The target is a bacterial B12-binding domain-containing protein.

Target sequence, possibly a single domain: MSQERIKVLLAKKKIDVHGRGTKLIARELRDAGMEVVYFRFGVVEEIAEAALQEDVDVVAVSIMTSGQMQVARELIPALKERGMTDVLVIMGGIIPEVDFEPLRELGVHRCFPPGLPGGVVADYIRENVGTATLA

Starting nanobody, numbered sequentially: QVQLVESGGGSVQAGGSLRLSCAASGVTSAIQDMGWFRQAPGKQREFVAAIIIRGGSTYYADSVKGRFTITRDNAKNTMYLQMDSLKPEDTAVYYCNAFVGGPGVPPKDYWGQGTQVTVSS

Backbone model:
Amino acid sequence: MSQERIKVLLAKKKIDVHGRGTKLIARELRDAGMEVVYFRFGVVEEIAEAALQEDVDVVAVSIMTSGQMQVARELIPALKERGMTDVLVIMGGIIPEVDFEPLRELGVHRCFPPGLPGGVVADYIRENVGTATLA
Amino acid sequence: QVQLVESGGGSVQAGGSLRLSCAASGVTSAIQDMGWFRQAPGKQREFVAAIIIRGGSTYYADSVKGRFTITRDNAKNTMYLQMDSLKPEDTAVYYCNAFVGGPGVPPKDYWGQGTQVTVSS
């Protein structure tokens, strides 16, 4: 709707040493016309704080070393507590497919299988950001 | 409910070509993107190619760029993967994938049963 650029908080754990793929996704989203804040977090609450401070449209979490369920359990309530109920929440990286449905039940709008190009992610964001809500 | 049926797999010598098909049926109007993944024995399933239904944008893994072409026939709800200049390392089971989503539609990935592609040297 708006001509304003979609703003994405792209978060990964500070302790994850595998950042090349996440930086590639950041570049691909920027090439698709999005504003990307690349954010490294220690605790999950920091993601919600950064999302509020930057007034983002999308929170994207890159999971490289497990912990996706704990991240979702903590992040979704932290976003709601800060009044950020209109954000699209997505996850990617190394996430077992068995966790996709439980993550959706916790409020994650989509989990992306490993290796999907950032263009696919960008197209999904464009199609869904305007109607996303946190249940 | 979306059902995906792959066809077109088989055996071919290196340098040859194959064309895979994936026919989608059921509630196909909610599909947002489709793609191909492959899994070689003892390896993780990996991305090969994708097509976005709205707008028709296509994406490829680096290992197949220039050799593989993904297309879709909207009237037939069928996606194709043209595989040219095949190499032994392309040997795998190829899976069709469709992602269903949108406002009021619970998001879900659907997978086909897989079709074997074997490339001999």
């Amino acid at each position: 709707m708006s001509q304003e650029r979609i703003k994405v908080l792209l978060a990964k754990k500070k302790i994850d040493v595998h950042g090349r793929g996440t930086k590639l996704i950041a570049r691909e989203l920027r090439d698709a016309g999005m504003e990307v804040v690349y954010f490294r977090f220690g605790v999950v609450e920091e993601i919600a704080e950064a999302a509020l401070q930057e007034d983002v449209d999308v929170v994207a979490v890159s999971i490289m070393t497990s912990g996706q369920m704990q991240v979702a359990r903590e992040l979704i309530p932290a976003l709601k507590e800060r009044g950020m109920t209109d954000v699209l929440v997505i996850m990617g990286g190394i996430i077992p497919e068995v966790d996709f449905e439980p993550l959706r039940e916790l409020g994650v709008h989509r989990c992306f299988p490993p290796g999907l190009p950032g263009g696919v992610v960008a197209d999904y964001i464009r199609e869904n950001v305007g109607t996303a809500t946190l249940a | 409910q979306v059902q995906l049926v792959e066809s077109g797999g088989g055996s071919v010598q290196a340098g040859g070509s194959l064309r895979l098909s994936c026919a989608a049926s059921g509630v196909t109007s909610a599909i947002q993107d489709m793609g191909w993944f492959r899994q070689a024995p003892g390896k993780q399933r990996e991305f090969v190619a994708a097509i976005i239904i709205r707008g028709g944008s296509t994406y490829y893994a680096d290992s197949v760029k220039g050799r593989f072409t993904i297309t879709r026939d909207n009237a037939k709800n069928t996606m194709y993967l043209q595989m040219d200049s095949l190499k032994p390392e392309d040997t795998a089971v190829y899976y069709c994938n469709a992602f269903v989503g949108g406002p009021g539609v619970p998001p879900k990935d659907y997978w086909g049963q897989g079709t074997q592609v074997t490339v001999s040297s």

All structures and binding effects here are model predictions, and experiments could show something different.

## Candidate 1: R54W

Variant R54W has a far lower predicted target affinity than the baseline, here the starting design. R54, in CDR2, rests against the target's E127, whereas the tryptophan variant has no reliable pose. A bulky, neutral ring probably suits this acidic neighbor poorly. R54 is retained.

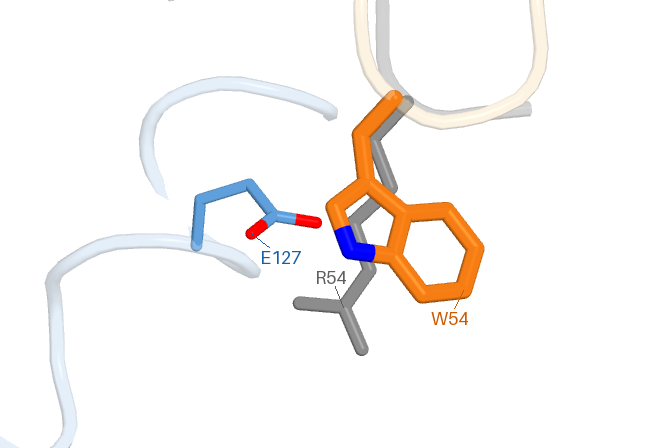
R54W near the target's E127, with the old side chain in gray, the new one in orange and target residues in blue. Each close-up shows one of several predicted models, with close polar atoms joined by dashes; some don't hold up in repeat predictions, and the text doesn't count them.

## Candidate 2: K108E

Binding-wise, the K108E variant is predicted to be impaired. K108, in CDR3, only grazes the target's R104, and the variant cannot be placed with confidence. So marginal a contact does not explain the loss, and lysine stays.

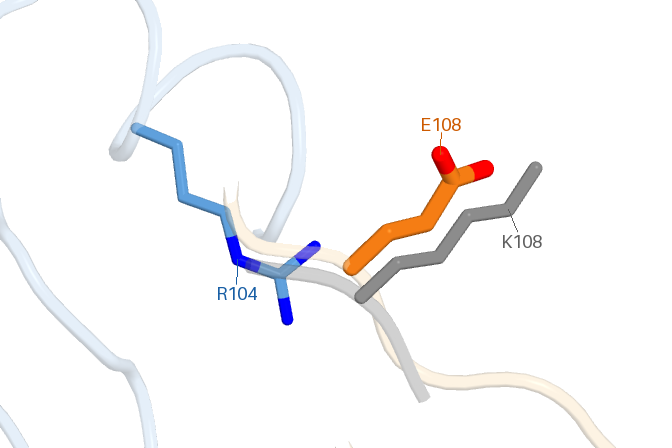
K108E near the target's R104.

## Candidate 3: P107N

The computed outcome of P107N for target engagement is a large improvement. P107, in CDR3, packs against the target's R104 and hydrogen-bonds to it through the backbone. Asparagine keeps the bond and gives up the packing, so the contacts do not account for the gain, although removing proline's ring may let the loop settle differently. This candidate becomes the baseline.

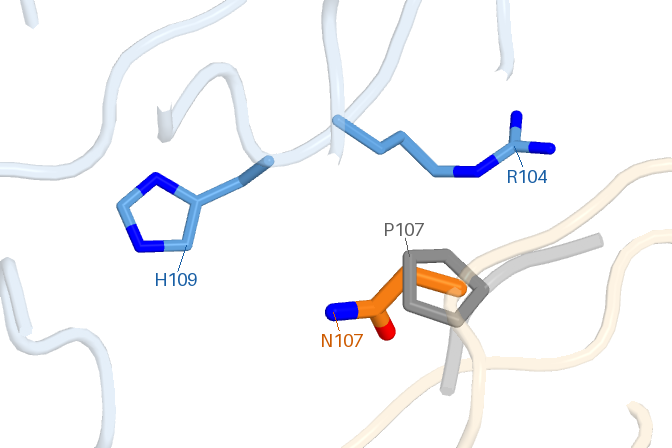
P107N with the target's R104 and H109.

## Candidate 4: D33E

Variant D33E shows higher predicted affinity than the baseline. Either acid at this CDR1 position forms a salt bridge with the target's R110, but other contacts shift. The binder's N107 gains hydrogen bonds to the target's Y124 and H109 backbone, and the binder's D109 now packs against the target's P113. The binder's Q32 loses its bond to the target's N128.

The longer glutamate may hold the bridge while allowing CDR3 to seat better. D33E is carried forward.

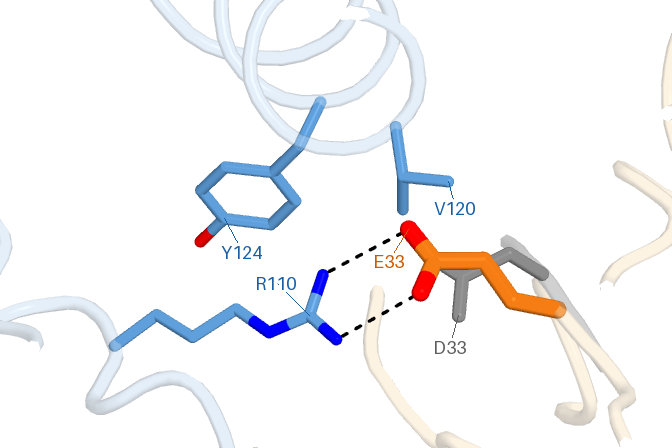
D33E with the target's R110, V120 and Y124.

## Candidate 5: F99Y

In the model, binding of the F99Y variant is impaired. Both rings at this CDR3 position lie against the target's R110 and Y124, but with tyrosine the binder's N107 loses its hydrogen bond to Y124. The added hydroxyl may disturb the local fit without finding a partner. F99 remains.

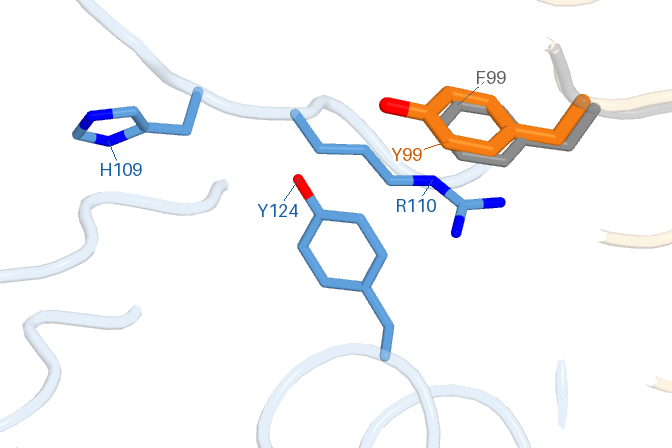
F99Y with the target's H109, R110 and Y124.

## Candidate 6: Y59D

For Y59D, the predicted outcome is a large loss of engagement. Y59, in CDR2, covers the target's P117, G119 and V120 and hydrogen-bonds to D123 and the G119 backbone. The variant has no dependable pose. Aspartate is probably too short to cover this patch and would bring negative charge toward D123. Tyrosine is kept.

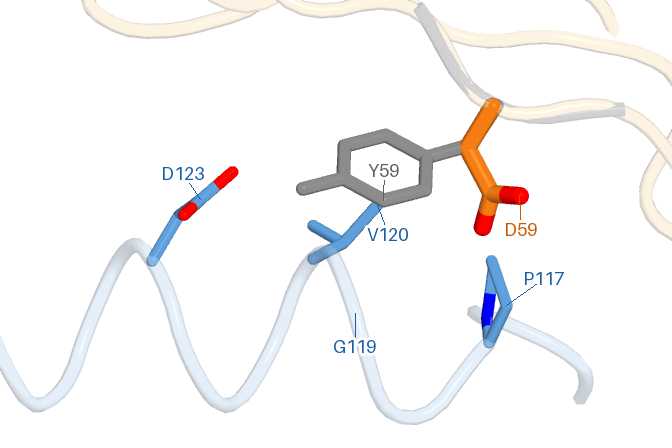
Y59D laid onto the earlier design's pose, with the target's P117, G119, V120 and D123.

## Candidate 7: N107D

Variant N107D falls far below the baseline in predicted affinity. Aspartate at this CDR3 position preserves the hydrogen bond to the target's Y124 but loses the one to its H109 backbone. Asparagine's amide can donate to a backbone carbonyl, while a similarly sized carboxylate cannot, which may explain the difference. N107 stays.

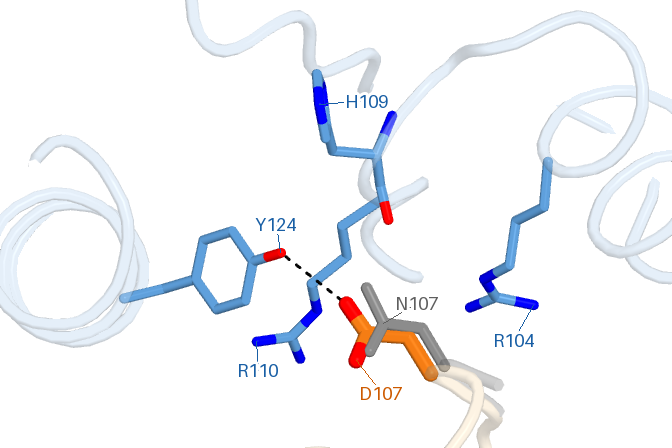
N107D with the target's R104, H109, R110 and Y124.

## Candidate 8: R54Y

Binding is predicted to be impaired in the R54Y variant. In the current baseline, R54 forms a salt bridge with the target's E127, while tyrosine makes no lasting contact with the target. Together with R54W, this suggests that the site favors a flexible, positive side chain over an aromatic one. The baseline stands.

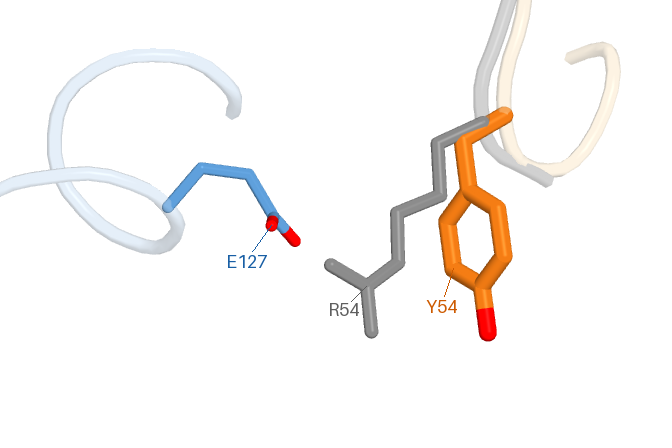
R54Y near the target's E127.

## Candidate 9: N107I

The modelled outcome of N107I is a large loss of engagement. Isoleucine gives up the hydrogen bonds to the target's H109 backbone and Y124, and only brushes E101, R104, H109 and Y124. The binder's framework residue W111 also loses its bond to the target's E97. A branched, nonpolar side chain apparently cannot replace the amide here, and N107 is retained.

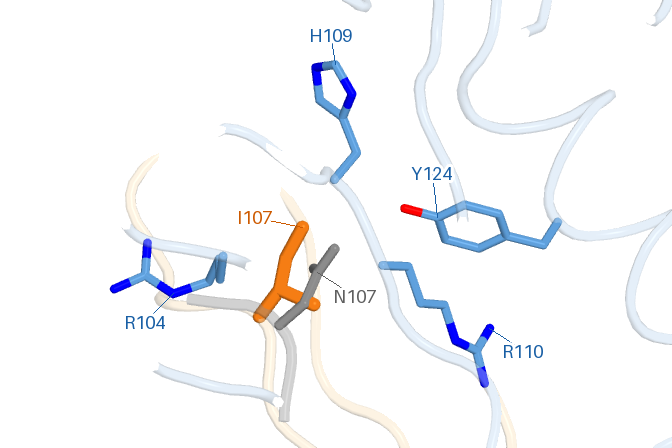
N107I with the target's R104, H109, R110 and Y124.

## Candidate 10: F99G

Variant F99G has a much lower computed affinity than the baseline. Removing the ring ends the packing against the target's Y124 and leaves only a faint contact with R110. The binder's Q32, E33 and N107 pick up packing against the target's Y124, V120 and R110, respectively, but this apparently does not replace the ring's broad surface. F99 is kept.

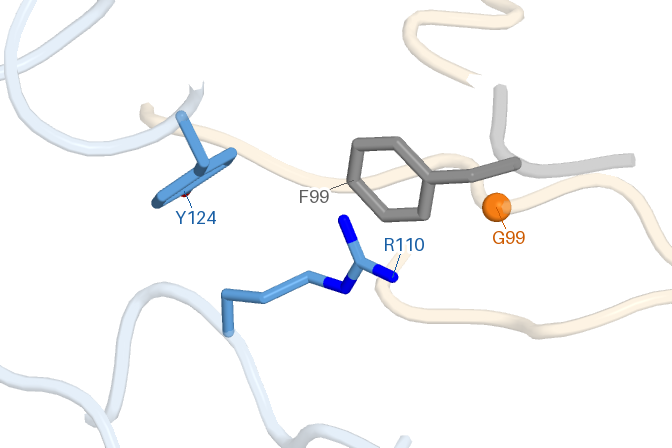
F99G with the target's R110 and Y124.

## Candidate 11: I52L

Binding-wise, the I52L variant is predicted to be essentially unchanged. Leucine at this CDR2 position sits against the target's V120 and D123, as isoleucine does, suggesting that the exact branching matters little. The baseline keeps I52.

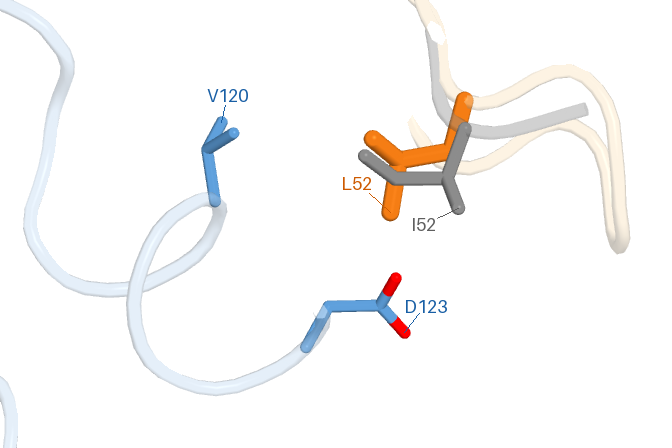
I52L with the target's V120 and D123.

## Candidate 12: G101Q

The predicted outcome of G101Q for target engagement is an improvement. G101, in CDR3, has no persistent contact, whereas glutamine reaches the target's Y124 and N128 and hydrogen-bonds to them. The binder's N107 loses its own bond to Y124, but the new polar contacts appear to outweigh that loss. G101Q joins the baseline.

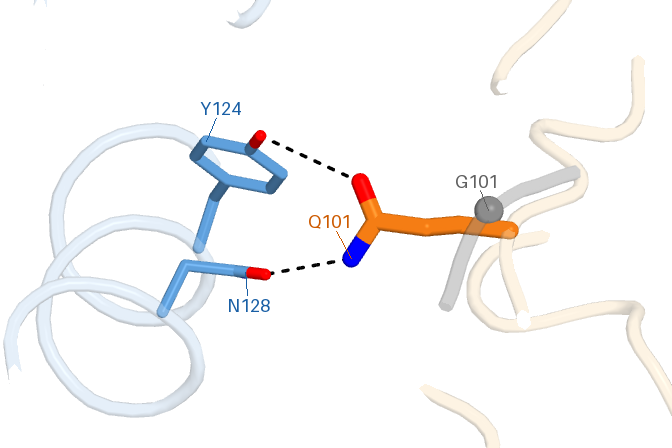
G101Q with the target's Y124 and N128.

## Candidate 13: Y59M

Variant Y59M is lower than the baseline in predicted affinity. Methionine still covers the target's P117, G119 and V120 but cannot reproduce tyrosine's hydrogen bonds to D123 and the G119 backbone. The binder's I52 also loses its packing against V120, and the binder's E33 comes close to the like-charged D123.

The loss is smaller than with Y59D, suggesting that packing and hydrogen bonding each contribute. Y59 stays.

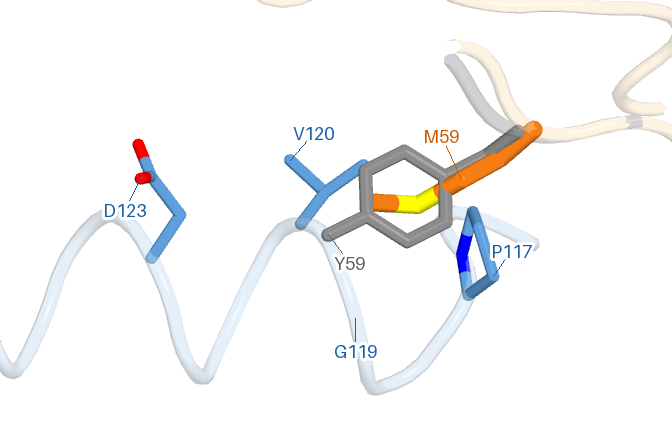
Y59M with the target's P117, G119, V120 and D123.

## Candidate 14: E33D

Modelled binding is impaired in the E33D variant, which restores the original CDR1 residue. The salt bridge to the target's R110 persists, and the binder's Q101 and N107 gain packing against the target's Y124 and R104, respectively. These contacts do not explain the decline, but it agrees with the earlier preference for the longer acid. E33 remains.

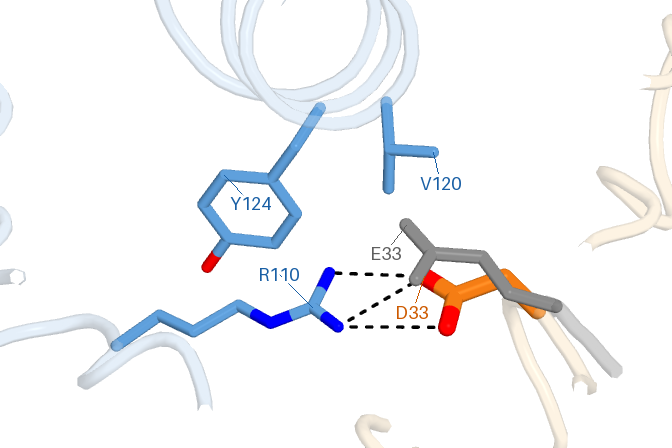
E33D with the target's R110, V120 and Y124.

## Candidate 15: I52M

For I52M, the computed outcome is no appreciable change in engagement. Methionine maintains the packing against the target's V120 and D123. As with leucine, a nonpolar side chain of similar size seems sufficient, and I52 is left in place.

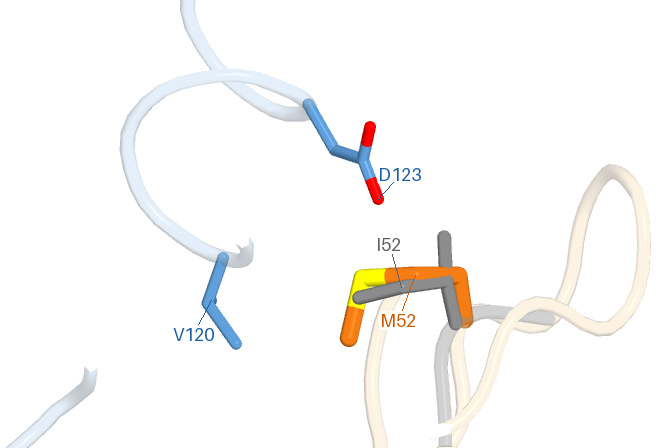
I52M with the target's V120 and D123.

## Candidate 16: F99E

Variant F99E has a far lower predicted affinity than the baseline. The phenylalanine ring rests on the target's R110 and Y124, while the glutamate variant yields no trustworthy pose. Although an acid could in principle pair with R110, this site seems to need nonpolar surface. F99 is retained.

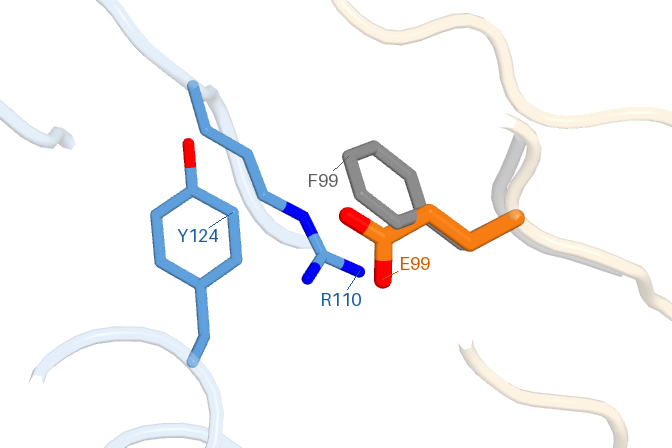
F99E laid onto the earlier design's pose, with the target's R110 and Y124.

## Final design and target preferences

The best design overall is D33E/G101Q/P107N, with a confidently modelled interface and far better predicted binding than the starting nanobody.

Final sequence: QVQLVESGGGSVQAGGSLRLSCAASGVTSAIQEMGWFRQAPGKQREFVAAIIIRGGSTYYADSVKGRFTITRDNAKNTMYLQMDSLKPEDTAVYYCNAFVQGPGVPNKDYWGQGTQVTVSS

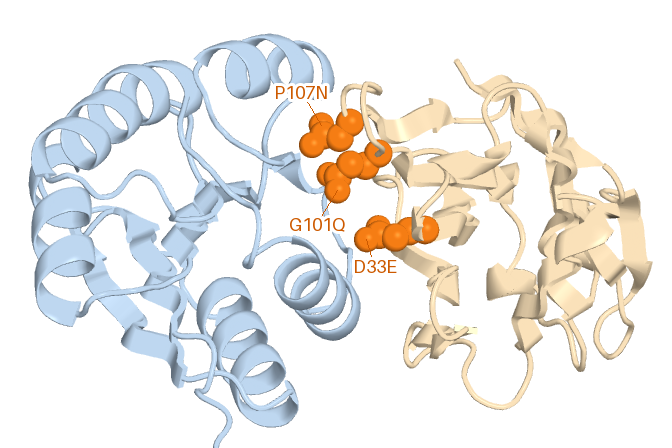
The whole final complex, with the target in pale blue, the binder in pale orange and the side chains that differ from the start as orange spheres.

The predictions favor aromatic packing supported by well-placed polar groups. Binder position 99 prefers phenylalanine against the target's R110 and Y124. Position 59 prefers tyrosine, which covers the target's P117, G119 and V120 while bonding to D123 and the G119 backbone. Position 52 accepts isoleucine, leucine or methionine against the target's V120 and D123.

Among charged residues, the model favors glutamate over aspartate at binder position 33, opposite the target's R110, and arginine at 54, opposite E127. In CDR3 it favors neutral amides: Q101 for the target's Y124 and N128, and N107 for its H109 backbone and R104.

The framework also contributes contacts, although no substitution tests them. The binder's F37 and F47 cover the target's loop from G115 to P117, R45 forms a salt bridge with the target's E97, and W111 contacts its E97 and P113.

The predictions argue against acids at binder positions 59, 99, 107 and 108, aromatics at 54, and proline or isoleucine at 107. They also disfavor removing or hydroxylating the ring at 99, and giving up the hydrogen bonds at 59.